The target is an archaeal dCTP deaminase: MLSDSTILELIKNGKLVIENFIEDNITPNGYDVRVDEIFVEGLNNTFNIGSKKFFIVSTVEYFKFPEDIAGQIWLRTTWARKGIITGAGLIDAGFEGKLNIMSFNSSEKDLRIERGERYAQVIFIRLDKKPILPYGKRSGHYFGQSGIIR

The starting design is a helical minibinder of 91 residues: HKKTKKEKTKEAFMKLISLMLRIMNVYYELEEAGGKDPKLAKKLKKLVKQFMAVAKSNKKAMKDFADLASKHMSPQYIDAFVSILEKYYNQ

Predicted complex (target, then binder):
């Protein structure tokens, strides 16, 4: 798990790219990503999340991970206390894009999440060696085995 | 004005996301009802057919959706969603 000093060094030397980066969002061992868009059923881009509804949080930040650094997404306690559960997990080494964090409001109350709020902490994990398989060749694996993607 | 290929792909991608969220919500409601609500089961089957129709009609959008799911969703959510699609698509 990389510390703030290593994360800042990687950003400074261009090995880790975070577009829309805010230095104040660096934690001792990660970076706090912010809410850009929230997707609910019906394609409504809304910040009101119904009780017992799945939703997706898209981040302000756009990442370019180097081929030897992976990440993990950890929901902030602020939201966990309110009953939000994430299905977020591993960020593959070499990942490029905004994060799209699958979430569920497990509480009995509608929740409001504002654009720009810190949502989750990303932690960074250095691989022992570069992987043999390129990042871009694995994206359809789960759906290809079921026959849904041909 | 005629929609571009990129605009059509973005619309299809967003529709796949919306349909996934609707499918998960209806499935949750069906499970809360003990799996025995015929109206919810019929609604779920209709949504799954719509998802599969969009996925087949725009393969680039489906690849973009699969990439998002594989990288940002837990294997448990992916497996649950795929299982729902398999169960309800051909019924």

Binder helix 1 lies across the target's strands around Phe54 and Ile56 and reaches the loop at target Gly42 and Leu43. Helices 3 and 4 gather around target Tyr142 and Phe143, and the turn between them sits near target Gly87, Asn100 and Met102. All structures and binding effects described here are predicted, and none is measured. Each candidate is compared with its parent, the best design up to that point. Residues belong to the binder unless identified as the target's.

What M14D+I17L+F65Y does to predicted binding is reduce it sharply. In the parent, Met14 on helix 1 rests against target Phe39 and Leu43, Ile17 grazes target Ile56, and Phe65 on helix 3 meets target Phe143. The candidate cannot be placed reliably, so its contacts are unknown. A carboxylate facing nonpolar side chains at position 14 is a plausible liability, but the swaps are not separated.

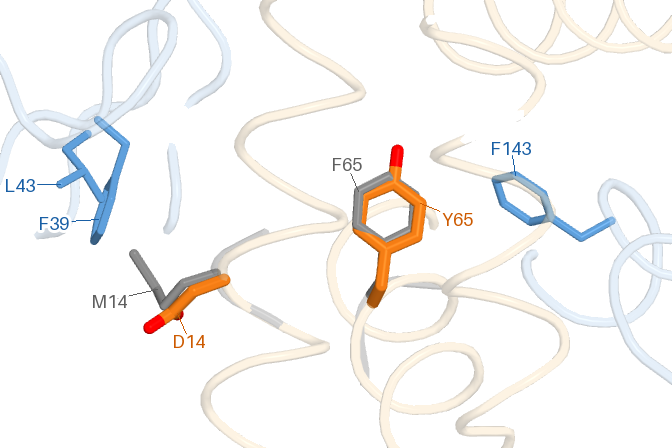
M14D and F65Y beside target Phe39, Leu43 and Phe143, with old side chains gray, new ones orange and target residues blue. Throughout, dashed lines are the polar contacts of just the one model drawn; a bond that most other predictions lack is treated as absent in the text.

Once Y28A is introduced, the modelled interaction weakens greatly. Tyr28 on helix 1 lays its ring against target Lys52 and Phe104, both on strands. Alanine's methyl group probably cannot span that gap, and this one truncation leaves the complex without a dependable pose.

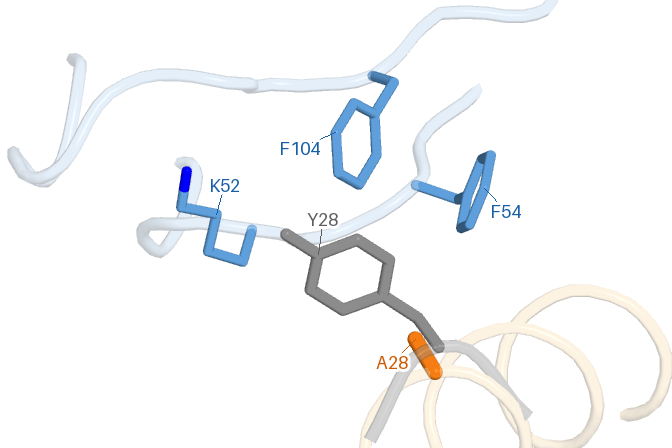
Y28A with target Lys52, Phe54 and Phe104.

Once L21F+M24S+D67M is made, the predicted interaction is severely undermined. Leu21 is the centre of the helix 1 contact, surrounded by target residues including Phe39, Phe54, Ile56 and Met102. Met24 also leans on target Phe54, while Asp67 on helix 3 only brushes target Ser139. Phenylalanine may crowd the leucine's site and serine gives up nonpolar surface, though there is no trustworthy structure to confirm either effect.

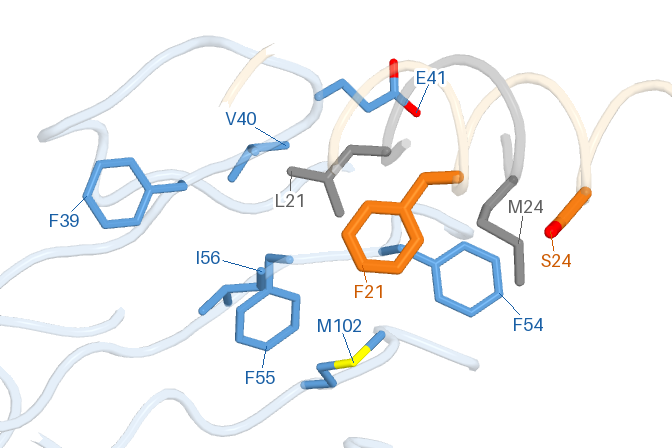
L21F and M24S among target Phe39, Phe54, Ile56 and Met102.

With M14I+F65Y+A66E, the binder is predicted to be neither tighter nor weaker, and the parent stays. Ile14 loses the methionine's hold on target Phe39 and Leu43. On helix 3, Tyr65 and Glu66 both remain against target Phe143, and the glutamate adds a hydrogen bond to its backbone. Elsewhere Glu29 forms a salt bridge with target Lys53, while Ala69 and Ile78 leave target Phe143. These gains and losses may cancel.

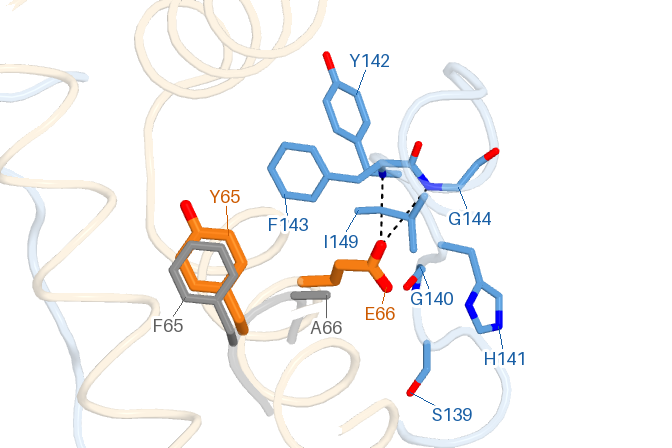
A66E and F65Y along the target stretch from Ser139 to Gly144.

Under L21K+Y28S+P75S, binding is expected to be strongly disfavoured. No convincing complex emerges. Lysine would bring a charge into the largely hydrophobic surroundings of Leu21, and serine removes the ring at position 28, which was costly enough with alanine. Pro75, at the start of helix 4, has only a glancing contact with target Tyr142, so the helix 1 swaps are the likelier causes.

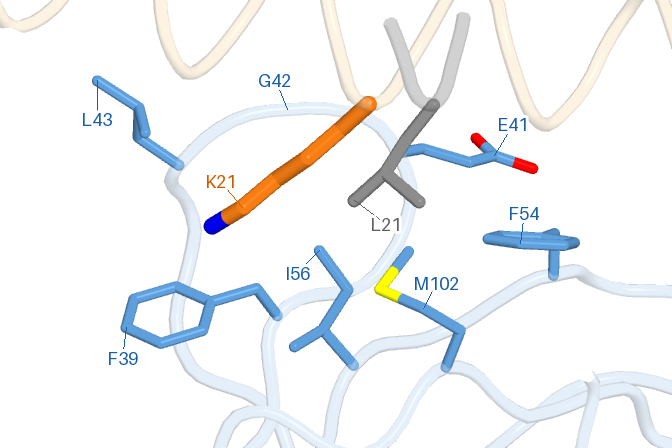
L21K with target Phe39, Glu41, Phe54, Ile56 and Met102.

What F65V+A66I does to computed binding is lower it. Phe65 and Ala66 both bear on target Phe143 in the parent, and the candidate's placement is too uncertain to say what replaces those contacts. Valine and isoleucine branch close to the backbone, which suits a helix less well, and together they may also reshape the surface that receives the target's ring.

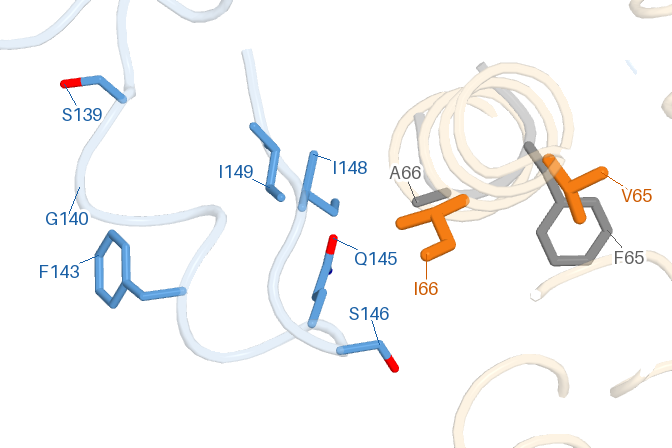
F65V and A66I near target Ser139, Phe143, Ile148 and Ile149.

Once S18D is introduced, the predicted interaction strengthens greatly, and this candidate becomes the parent. Ser18 on helix 1 hydrogen-bonds to the backbone of target Gly42 and touches target Leu43. Asp18 keeps both contacts and also settles against the glycine, while Ser70 loses its hydrogen bond to the backbone of target Ser139. A short carboxylate may be a better partner for this loop backbone, although the visible change is small for so large a gain.

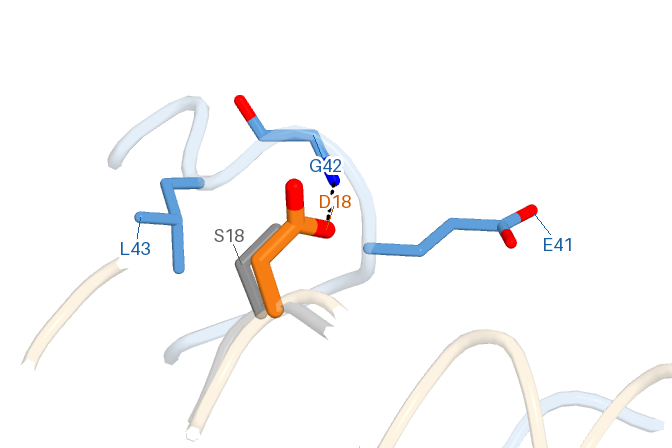
S18D at the target loop of Glu41, Gly42 and Leu43.

Once M24D+K59W is made, the modelled interaction is badly undermined. Asp24 still meets target Phe54, but offers that ring a charged group in place of a flexible nonpolar chain. Met14 and Leu21 both let go of target Phe39, and His72 loses its hydrogen bond to the backbone of target Asn100. On helix 3, Lys59 scarcely reaches target Ile149 and Trp59 finds no lasting partner, which points to position 24 as the more probable cause.

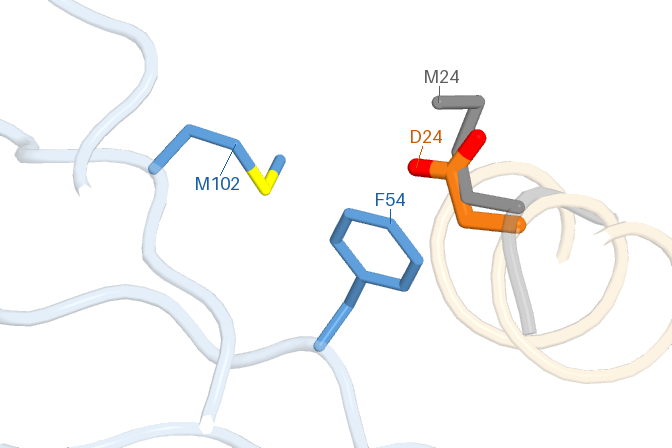
M24D with target Phe54 and Met102.

With I17V+D18N, the design becomes a much weaker binder in prediction. Val17 still skims target Ile56 but no longer target Leu43. Asn18 retains the hydrogen bond to the backbone of target Gly42, while its packing shifts from target Gly42 and Leu43 to target Glu41. That bond alone therefore seems insufficient. The lost charge, the looser fit at the loop and the smaller side chain at 17 could each contribute.

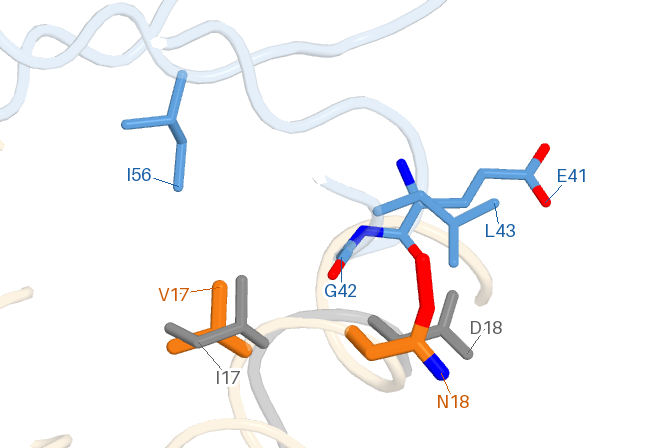
D18N and I17V beside target Glu41, Gly42, Leu43 and Ile56.

Under S74R+P75D, interaction with the target is expected to be favoured, and both swaps pass into the new parent. In the binder's loop, Ser74 hydrogen-bonds to the backbone of target Gly87, whereas Arg74 lies against target Leu90 and pairs with it backbone to backbone. The arginine also sits near the like charge of target Arg138.

Asp75 replaces a barely engaged proline, contacting target Gly87 and Ala88 and hydrogen-bonding to the latter's backbone. Aspartate generally suits the first turn of a helix, which may help too. Neighbouring contacts rearrange, with Met73 reaching target Ile73, so the benefit can be assigned only to the pair.

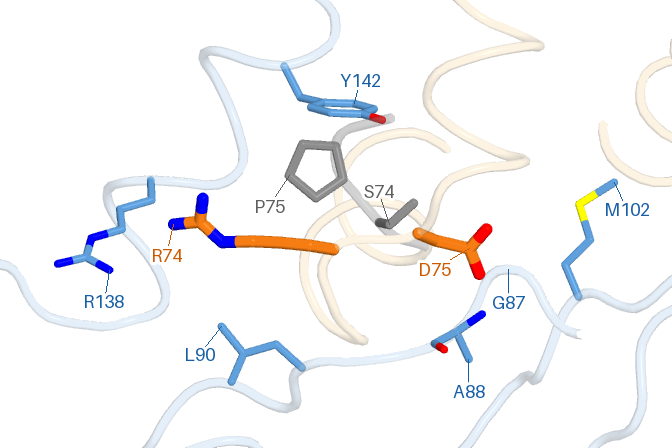
S74R and P75D with target Gly87, Ala88, Leu90, Arg138 and Tyr142.

What L68F+M73F+R74S does to predicted binding is improve it, and the candidate takes over as parent. On helix 3, Phe68 rests on target Asn100, which leucine hardly reached. In the loop, Met73 lay against target Ile73 and Ala88, but Phe73 faces target Ile56 and Met102, and Leu21 regains its own contact with that methionine. The new ring plausibly extends the hydrophobic cluster around Leu21.

Restoring Ser74 gives up the contacts with target Leu90 but removes the positive charge beside target Arg138. Any of these changes may contribute, and the arginine is evidently dispensable in this setting. Asp75 stays.

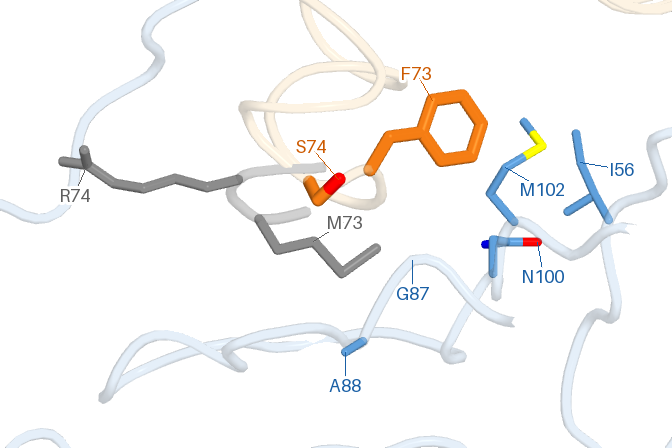
M73F and R74S near target Ile56, Gly87, Ala88 and Met102, with the old binder laid onto the new pose.

Once Y28I+E86S is introduced, the computed interaction persists much as before, and neither swap is kept. Ile28 holds on to target Phe104 and trades target Lys52 for target Phe54, while Glu32 picks up the lysine in a salt bridge. On helix 4, Ser86 drops the glutamate's contact with target Ser146. Set against alanine, isoleucine suggests that position 28 needs nonpolar bulk more than an aromatic ring, though the parents differ.

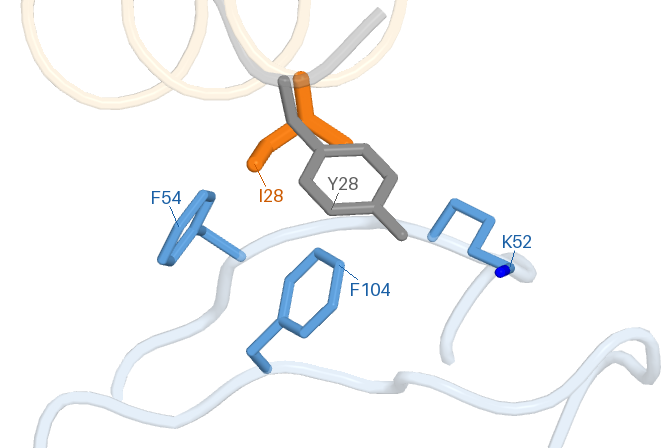
Y28I with target Lys52, Phe54 and Phe104.

Once D18E+D67L is made, the predicted interaction is heavily undermined, to the point that the binding pose is uncertain. In the parent, Asp18 hydrogen-bonds to the backbone of target Gly42 and Asp67 to target Ser139. Glutamate keeps the charge but may be too long for the loop, and leucine's side chain cannot form a hydrogen bond. Either swap could be responsible.

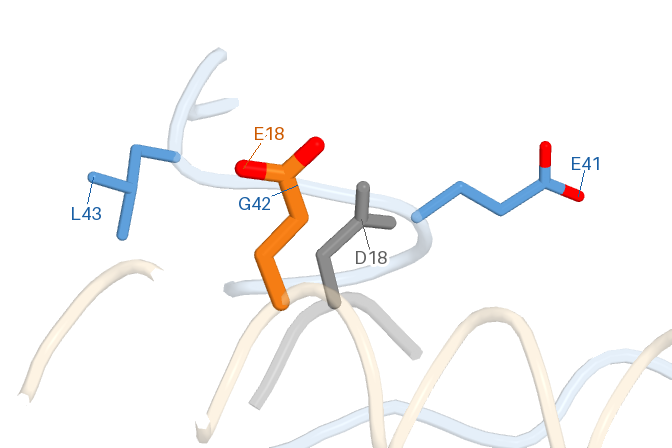
D18E beside target Glu41, Gly42 and Leu43.

With Y28W+S70D, the modelled binder is about as tight as the parent, which is retained. Like isoleucine, Trp28 sits against target Phe54 and Phe104 while Glu32 pairs with target Lys52, again consistent with a need for bulk. On helix 3, Ser70 touches target Ser139 and makes a backbone hydrogen bond to target Arg138, whereas Asp70 merely grazes target His141. Asp75 also loses its hydrogen bond to target Tyr142, so opposing effects may be hidden here.

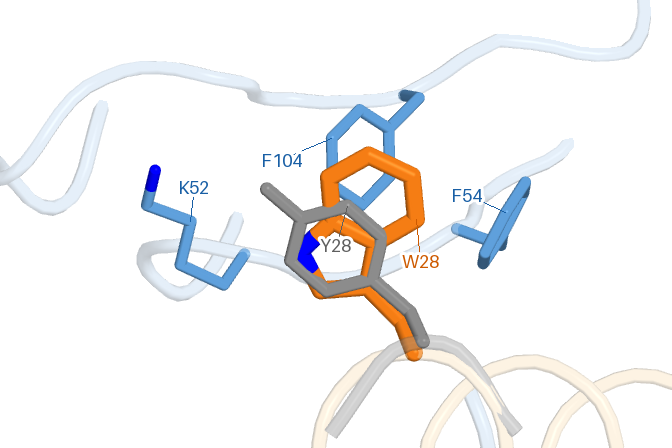
Y28W with target Lys52, Phe54 and Phe104.

Under D18S+K71R+H72D, binding is predicted to be disfavoured. Ser18 preserves the contacts with target Gly42 and Leu43, but reverses a swap that helped greatly by itself. At the end of helix 3, Arg71 stays on target Phe95 while its hydrogen bond moves from target Glu96 to target Asn100. Asp72 leaves target Phe95 for target Ile101 and Met102, remaining beside the asparagine. Leu21 loses target Met102 and Phe73 loses target Ile56, so a charge intruding on the hydrophobic cluster may add to the cost of the reversal.

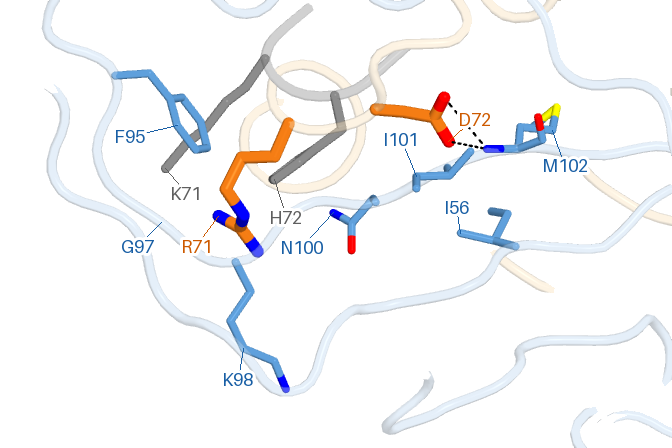
H72D and K71R among target Phe95, Asn100, Ile101 and Met102.

What F65Y alone does to predicted binding is essentially nothing, and Phe65 remains. Tyrosine meets target Phe143 as phenylalanine does, and its hydroxyl gains no partner on the target. This makes the swap an unlikely cause of the earlier drop with M14D+I17L+F65Y.

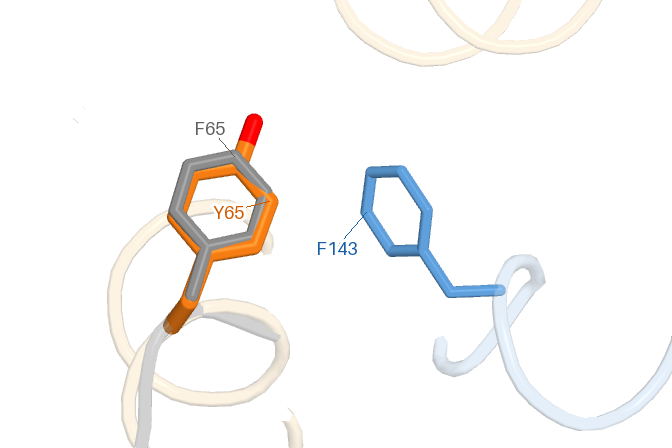
F65Y beside target Phe143.

Once A66M+H72L+I78L is introduced, the modelled interaction weakens. Met66 spreads over target Tyr142 and Phe143, while Phe65 and, on helix 4, Leu78 lose touch with the latter, perhaps displaced by the longer side chain. Leu72 reaches target Ile56 and Met102 but forfeits the histidine's contact with target Phe95 and its hydrogen bond to target Asn100. The new nonpolar contacts apparently fail to repay those losses.

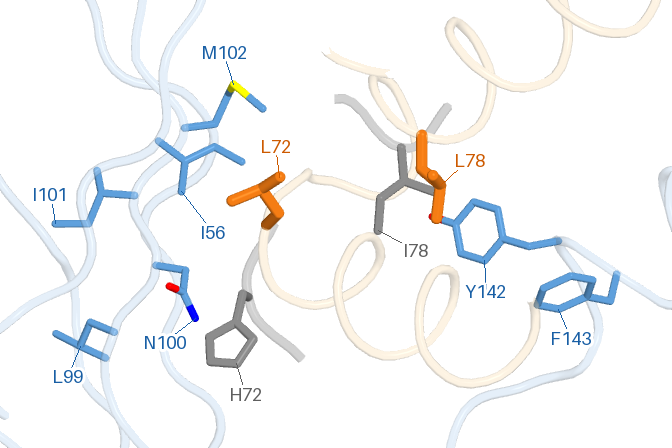
H72L and I78L with target Ile56, Asn100, Met102, Tyr142 and Phe143.

The best design overall is the L68F+M73F+R74S candidate, which differs from the start by S18D+L68F+M73F+P75D and is predicted to bind far better: HKKTKKEKTKEAFMKLIDLMLRIMNVYYELEEAGGKDPKLAKKLKKLVKQFMAVAKSNKKAMKDFADFASKHFSDQYIDAFVSILEKYYNQ

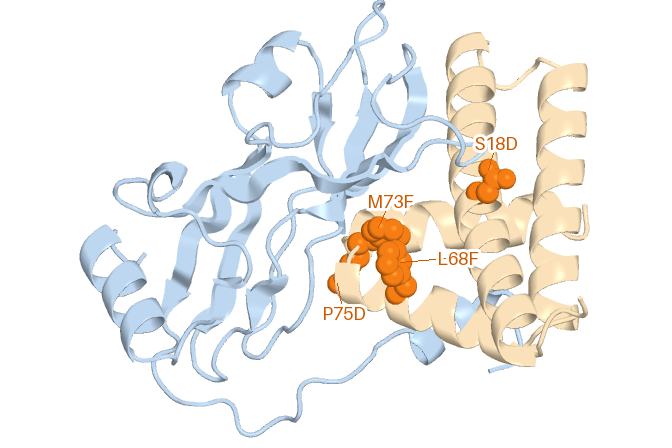
The whole final complex, with the target pale blue, the binder pale orange and the side chains that differ from the start as orange spheres.

On helix 1, the predictions favour a nonpolar face with precise polar contacts beside it. Leu21 and Met24 cover target Phe54, and Asn25 hydrogen-bonds to that residue's backbone and to target Glu41, though it was never varied. Position 28 wants bulk against target Phe104, with tyrosine, isoleucine and tryptophan all appearing acceptable. Aspartate at 18, against the backbone of target Gly42, is the one large gain traced to a single swap.

Around the binder's loop, the predictions favour Phe68 on target Asn100, Phe73 on target Ile56 and Met102, and Asp75, which in the final complex forms a salt bridge with target Arg138 and a hydrogen bond with target Tyr142. Each of these arrived with other swaps. His72 supplies both a ring for target Phe95 and a hydrogen bond for target Asn100. Target Phe143 is well served by phenylalanine or tyrosine at 65, together with Ala66 and Ile78.

The clearest thing to avoid is a small side chain at 28. On the less certain evidence of combined swaps, the predictions also argue against replacing Asp18 or His72, placing charges at 14, 21 or 24, enlarging Leu21, and putting beta-branched residues at both 65 and 66.